# Side-chain replacements in a nanobody modelled against a DUF4176 protein

The target was a DUF4176 domain-containing protein from Bacillota, possibly a single domain of it.

Target sequence: MEDFLPIGSVVLLKNANKKLMIYGRKQLQADTGRLWDYVGCLYPEGNISADYTYMFNHLDIAEVIFTGFKNEEEEKFQILLKSIVQKKPEESNG

Starting nanobody (the binder), numbered sequentially rather than by an antibody scheme: QVQLVESGGGLVQAGGSLRLSCAASGSISRYNVMGWYRQAPGKQRELVAAINTLGDILYADSVKGRFTLSRDNAKNTVYLQMNSLKPEDTAVYYCNVFTFEDYWGQGTQVTVSS

Structure prediction before any mutation:
């Protein structure tokens, strides 16, 4: 995967007509342990409640409407993000 | 808490080489970025090079081709090989460990004379 979209990017997902703004990247879904590329909130409403928080992957994006701000700090953070991978459960012996 | 031990700085003539090391100890997230920044008098601290645990590397444009960053994950140690040194490389070099929080070394002086 090439670089992740920066936070503040605005996207449309496949089969959706509501814009989302990306505000998190490489985060685990608490109840499943699944690692997602992005966390988004409704655009333009923002992060109005947990009920309107969306986790998705880069392949779920149909259109990038706006690419967020990217500077040297973001370039360094991209390096960290590339190292975050789905953890496999370790076998525990009884 | 993370502690950083830097070594390898000093005085060198232009065209010469130095190798910096930084060993990190303490509680370090397995997802981390290690690297080096530098600060010359009267200038802002700037990124020199950074490397993640998988070996992806970012270099500042001013050092590409001259500096090489490498990492030993077993020792939590990074090495900066600085070749073809120029007087403009003169600065205090700071080791950095970044996760969701930055940790900094005390700095080591590199001085490149003409």
């Amino acid at each position: 995967m090439e670089d992740f979209l920066p936070i503040g990017s605005v996207v449309l997902l496949k089969n959706a007509n509501k814009k989302l703004m990306i505000y998190g990247r490489k985060q685990l879904q608490a109840d499943t342990g699944r690692l997602w590329d992005y966390v988004g909130c409704l655009y333009p409403e923002g992060n109005i409640s947990a009920d309107y928080t969306y986790m998705f992957n880069h392949l779920d994006i149909a259109e990038v409407i706006f690419t967020g701000f990217k500077n040297e700090e973001e370039e360094k953070f991209q390096i960290l993000l590339k190292s975050i991978v789905q953890k496999k459960p370790e076998e525990s012996n009884g | 808490q993370v502690q950083l031990v830097e070594s390898g700085g000093g005085l060198v003539q232009a065209g010469g080489s130095l190798r910096l090391s930084c060993a990190a100890s303490g509680s370090i997230s397995r997802y981390n970025v290690m690297g080096w920044y530098r600060q010359a008098p009267g200038k802002q601290r700037e990124l020199v090079a950074a490397i993640n645990t998988l070996g992806d590397i970012l270099y500042a444009d001013s050092v590409k081709g001259r500096f090489t960053l490498s990492r030993d994950n077993a020792k939590n140690t990074v090495y900066l090989q600085m070749n073809s040194l120029k007087p403009e490389d003169t600065a205090v070099y700071y080791c950095n460990v970044f996760t969701f929080e930055d940790y900094w070394g005390q700095g080591t002086q590199v001085t490149v004379s003409s």

Nothing was tested in the laboratory, and all structures and binding outcomes are model predictions.

## Candidate 1

The starting binder, the first working design, received N32I in CDR1 and D102G in CDR3. N32 had only grazed target L80, while D102 had formed a salt bridge with target K76.

Predicted binding was much weaker, and both replacements were dropped. The model could no longer place the binder reliably. Glycine cannot pair with a lysine's charge, which may explain the loss, although the two changes were not separated.

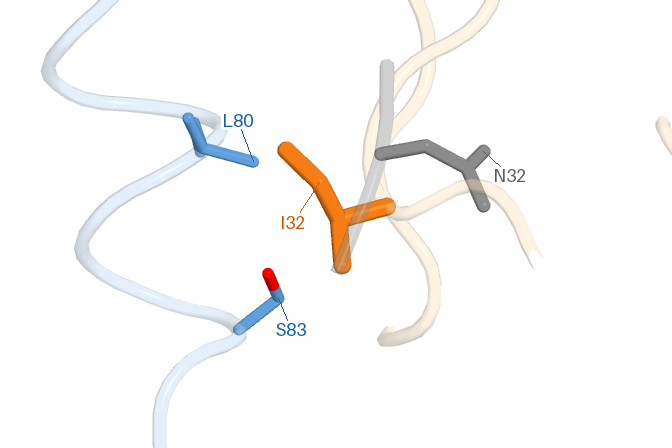
N32I near target L80 and S83, with the candidate overlaid on the earlier pose (old side chain gray, new one orange, target residues blue). Here and below, any dashes link polar atoms that lie close in one sampled model; some don't hold up in repeat predictions, and the text doesn't count them.

## Candidate 2

Y31R in CDR1 was combined with F100L in CDR3. Y31 had rested against target S83 and I84 and hydrogen-bonded to the backbone of V85, and F100 had leaned on target F77.

Predicted affinity fell sharply, so the working design stood. No dependable binding geometry emerged. One possible cause was the new positive charge beside binder R30, which already lay close to the like-charged target K87.

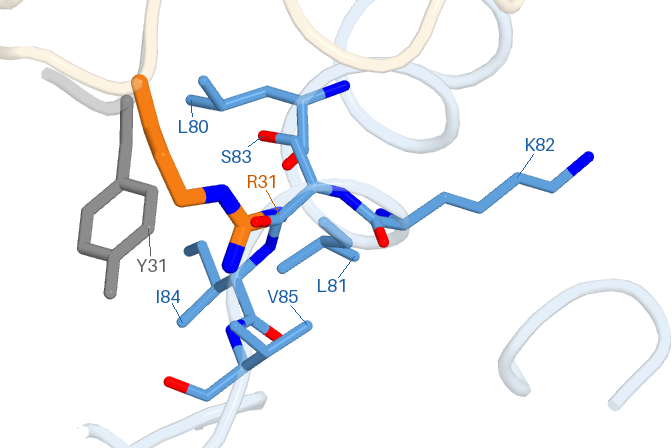
Y31R beside target residues L80 through V85, with the candidate overlaid on the earlier pose.

## Candidate 3

F100I alone exchanged the binder ring that touched target F77 for a branched aliphatic side chain.

Predicted binding was essentially unchanged, and the replacement was not kept. I100 made no consistent contact with the target, suggesting that the ring at this position had contributed little.

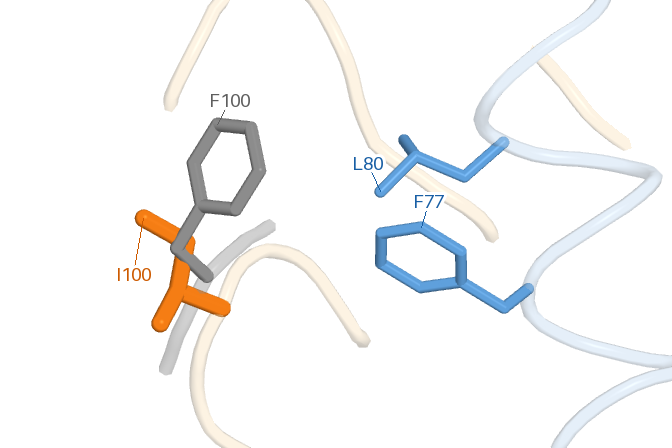
F100I with target F77 and L80.

## Candidate 4

F98Y added a hydroxyl to a CDR3 ring that lay against target K76 and F77.

Predicted affinity rose, and this candidate became the working design. Y98 retained both contacts and also reached target L80, as did the neighbouring binder F100. No new hydrogen bond appeared, so the gain probably came from fuller coverage of the hydrophobic side of the target helix.

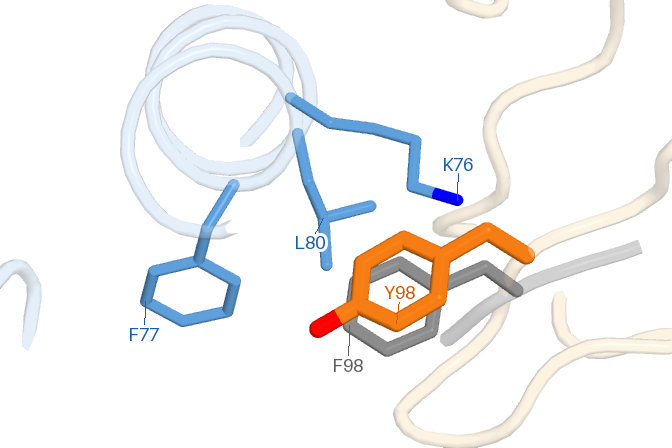
F98Y with target K76, F77 and L80.

## Candidate 5

F100L was tried alone, now that binder F100 touched both F77 and L80 of the target.

The model predicted no real change in affinity, and F100 stayed. Leucine held on to F77 but lost L80, again implying a tolerant position. This made Y31R the likelier cause of the drop in candidate 2, although the background had since changed.

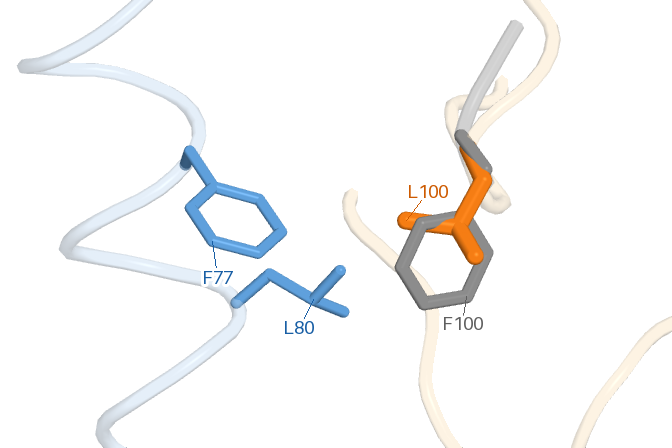
F100L with target F77 and L80.

## Candidate 6

R30E in CDR1 was paired with F100Y in CDR3. R30 had held a positive charge near target K87, and F100 had covered target F77 and L80.

Predicted binding was stronger, and both replacements entered the working design. E30 formed a salt bridge with K87, while Y100 kept the contacts of the phenylalanine. Turning repulsion into attraction was the most plausible explanation, but neither change was tested alone.

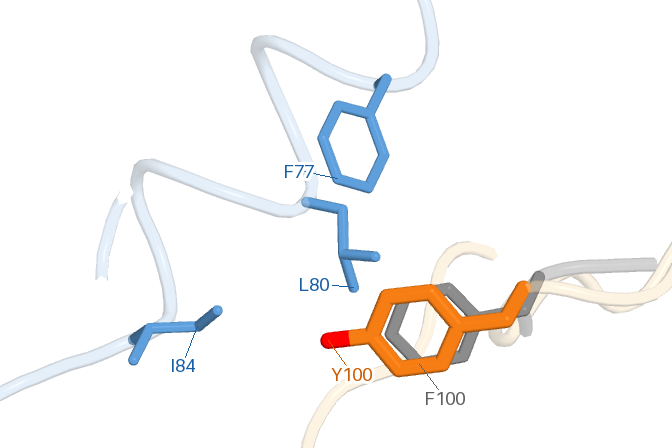
F100Y with target F77, L80 and I84.

## Candidate 7

Y31N put a small amide in place of the CDR1 ring, which at this stage rested on target S83 and I84.

Predicted affinity held about level, and the working design kept Y31. N31 only brushed target L80, S83 and I84. Close packing here therefore seemed dispensable, and any harm from the earlier arginine more likely reflected its charge or length than the missing ring.

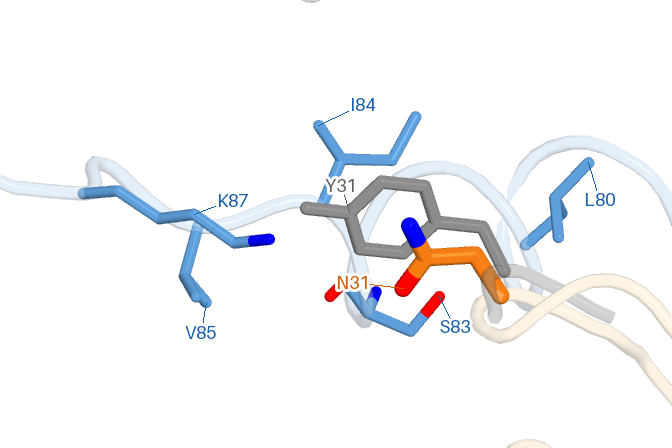
Y31N with target L80, S83, I84, V85 and K87.

## Candidate 8

Two CDR2 replacements, A50L and I57T, were made together. A50 had made marginal contact with target I79, and I57 had no persistent contact with the target.

The pair raised predicted affinity and was carried into the working design. L50 lay against target K76, and T57 lightly touched target I79. Leucine may have filled space beside the lysine's hydrocarbon stem that alanine could not reach, though a contribution from T57 could not be excluded.

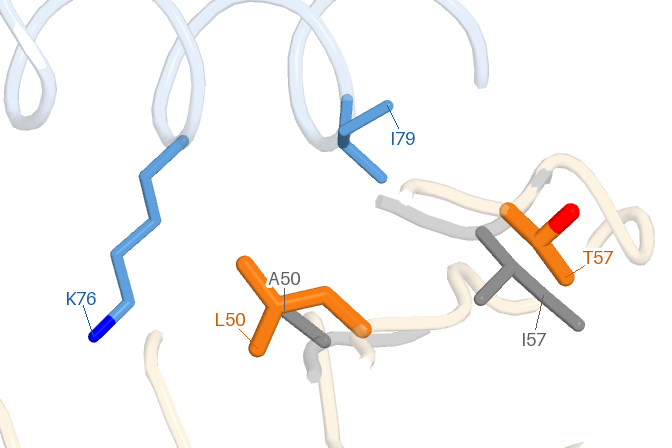
A50L and I57T with target K76 and I79.

## Candidate 9

Y98L and Y100I made two CDR3 aromatic residues aliphatic. Both tyrosines had touched target F77 and L80, and Y98 had also touched K76.

A large fall in predicted affinity followed, and the tyrosines were retained. L98 still met K76 and F77 but not L80, and I100 lost stable contact with the target. Because isoleucine at 100 had been tolerated earlier, the likelier cause was removing the ring at 98, or removing both rings at once.

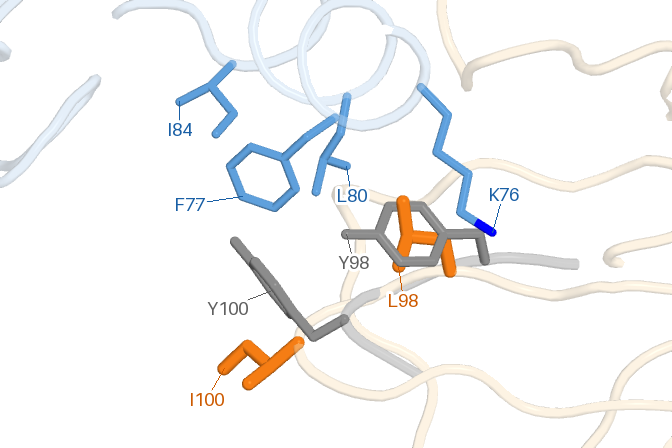
Y98L and Y100I with target K76, F77, L80 and I84.

## Candidate 10

V33S in CDR1 accompanied D102V in CDR3. V33 had sat against target I79 and L80, and D102 had supplied the salt bridge to target K76.

Binding was predicted to be far weaker, and the candidate was set aside. The model found no trustworthy arrangement of the complex. Serine is a poor partner for two greasy side chains, and valine cannot balance a lysine's charge, so either could have been responsible. As in candidate 1, the loss of D102 was not isolated.

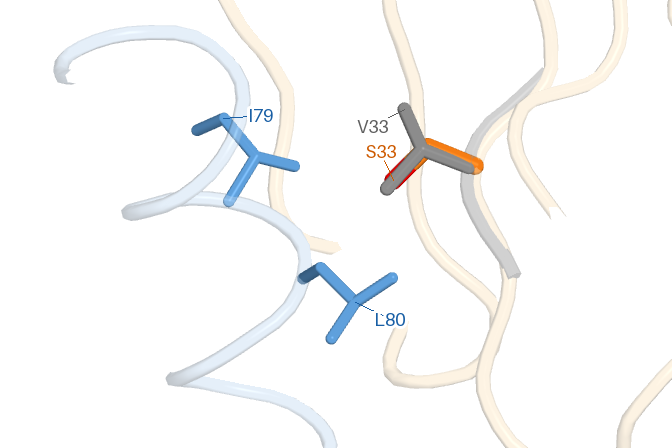
V33S near target I79 and L80, with the candidate overlaid on the earlier pose.

## Candidate 11

L50A and Y98F returned two binder positions to their starting residues. L50 had contacted target K76, and Y98 had spanned target K76, F77 and L80.

Predicted affinity fell, leaving the working design as it was. A50 gave up K76 and only skimmed target I79, F98 kept all three contacts, and binder framework residue L47 gained one with target E72. The result was consistent with useful packing by L50. However, F98 reached L80 here too, so that contact could not fully explain the earlier advantage of tyrosine.

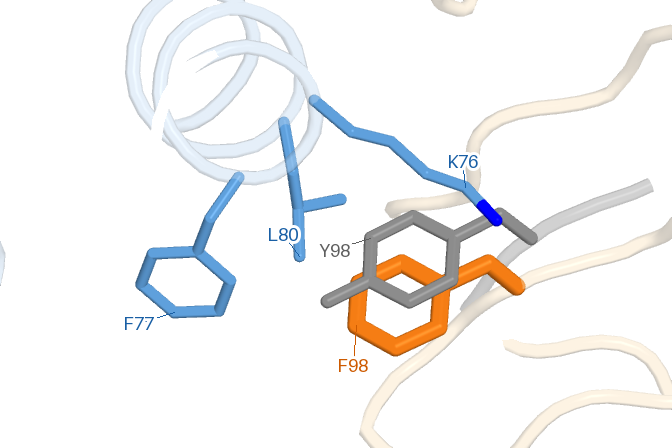
Y98F with target K76, F77 and L80.

## Candidate 12

L54Q in CDR2 and Y100H in CDR3 introduced more polar side chains. L54 had adjoined target S83, and Y100 had lain over target F77 and L80.

The combination weakened predicted binding and was not adopted. Q54 still touched S83, whereas H100 had no lasting target contact. Histidine may have suited the hydrophobic patch poorly, but I100 had lost contact in candidate 3 without penalty, so the contacts alone did not settle the cause.

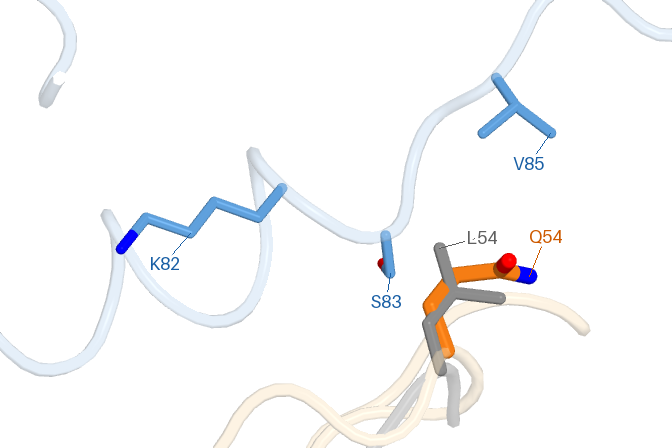
L54Q with target K82, S83 and V85.

## Candidate 13

N52L replaced a CDR2 amide with a nonpolar side chain of similar size. N52 had hydrogen-bonded to the backbone of target I79 and fitted against I79 and S83.

Predicted affinity dropped steeply, and N52 was kept. The binder's position on the target became uncertain. Leucine cannot make that hydrogen bond, and this single replacement suggested that the asparagine helped anchor CDR2 to the helix.

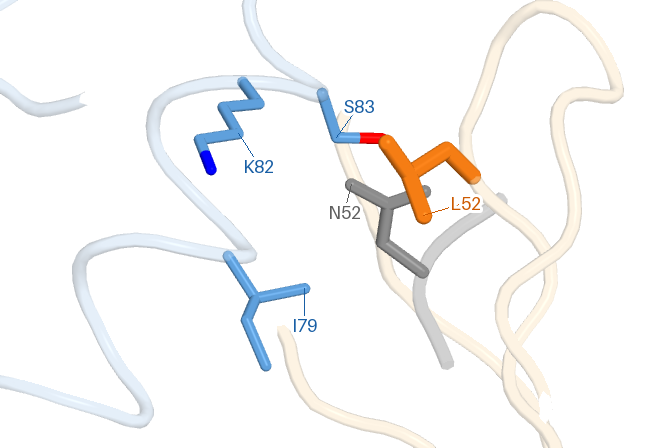
N52L with target I79, K82 and S83.

## Candidate 14

N52S in CDR2 and N96G in CDR3 shortened two asparagines. N52 had bonded to the target I79 backbone and touched S83, while N96 had hydrogen-bonded to target K76.

Here predicted binding was much weaker, and neither replacement was retained. The complex could not be modelled with confidence. Serine is polar but may have been too short to stand in for N52, and glycine offered K76 no side chain. Their separate costs remained unknown.

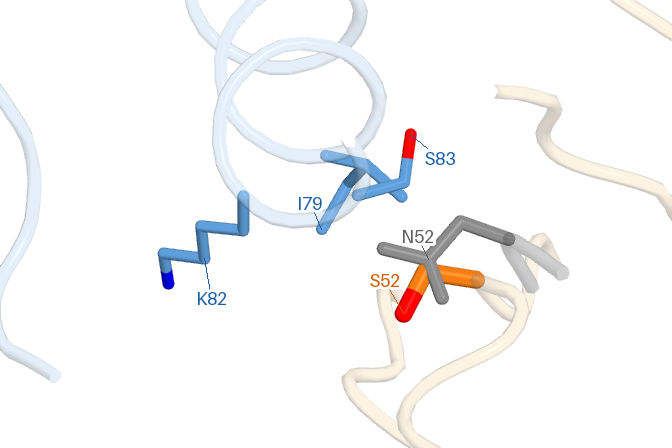
N52S with target I79, K82 and S83.

## Candidate 15

I51G in CDR2 was combined with N96T in CDR3. I51 had been in slight contact with target I79, and N96 had been a hydrogen-bond partner of target K76.

The result was lower predicted affinity, so the working design stood. G51 still grazed I79, but T96 did not engage the target consistently, and binder framework residue Y37 also lost its hydrogen bond to K76. Disruption of the polar network around that lysine was a likely cause, although glycine could also have loosened CDR2.

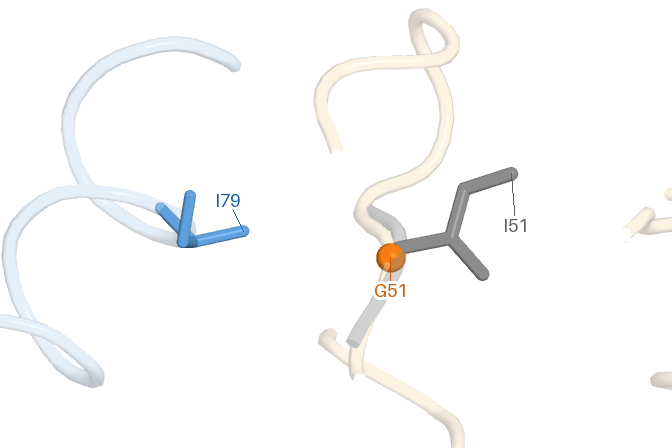
I51G with target I79.

## Candidate 16

N96Y alone placed a large ring where the binder's asparagine had hydrogen-bonded to target K76.

Predicted binding weakened, and the replacement was discarded. Y96 still hydrogen-bonded to K76 and also pressed against it, so the contacts did not explain the decline. The ring may have crowded a site already surrounded by binder Y37, L50, Y98 and D102.

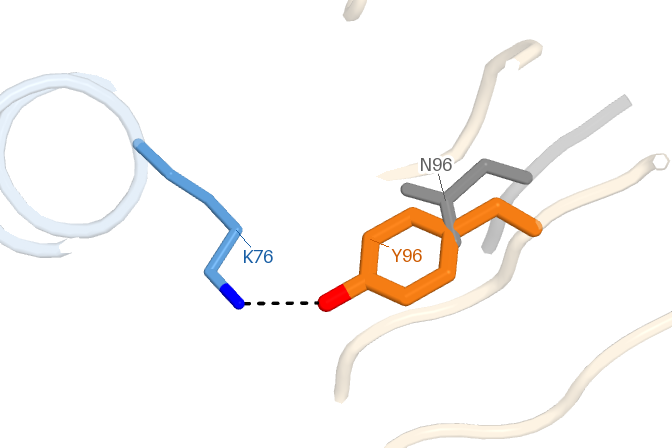
N96Y with target K76.

## The final design

The best design overall was candidate 8, carrying R30E, A50L, I57T, F98Y and F100Y. Its predicted binding was much stronger than that of the starting nanobody, and its interface was modelled with moderate confidence.

Final sequence: QVQLVESGGGLVQAGGSLRLSCAASGSISEYNVMGWYRQAPGKQRELVALINTLGDTLYADSVKGRFTLSRDNAKNTVYLQMNSLKPEDTAVYYCNVYTYEDYWGQGTQVTVSS

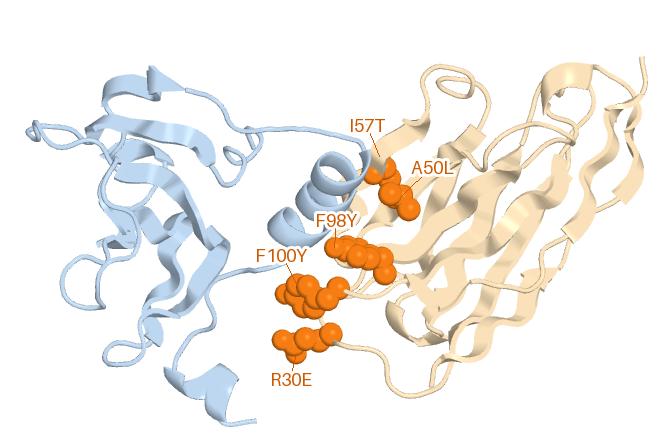
The whole final complex, with the target pale blue, the binder pale orange and side chains that differ from the start as orange spheres.

## What the predictions favored against this target

The predictions favored a binder that surrounded target K76 and covered the adjacent helical patch of F77, I79 and L80. K76 took hydrogen bonds from binder Y37 and N96, a salt bridge from D102, and packing from L50 and Y98. The hydrophobic patch was met by binder V33, L58, Y98 and Y100.

The clearest preferences, each supported by a single replacement, were asparagine over leucine at binder position 52, tyrosine over phenylalanine at 98, and asparagine over tyrosine at 96. Paired replacements also pointed to an acid at 30 facing target K87, leucine at 50, a nonpolar residue at 33 and aspartate at 102. Position 31 tolerated asparagine, and 100 tolerated leucine or isoleucine while 98 remained aromatic.

The predictions argued against giving up the backbone hydrogen bond of binder N52 or adding bulk at 96. Less directly, they disfavored positive charge in CDR1 near target K87, stripping polar partners from target K76, and removing the rings at binder positions 98 and 100 together.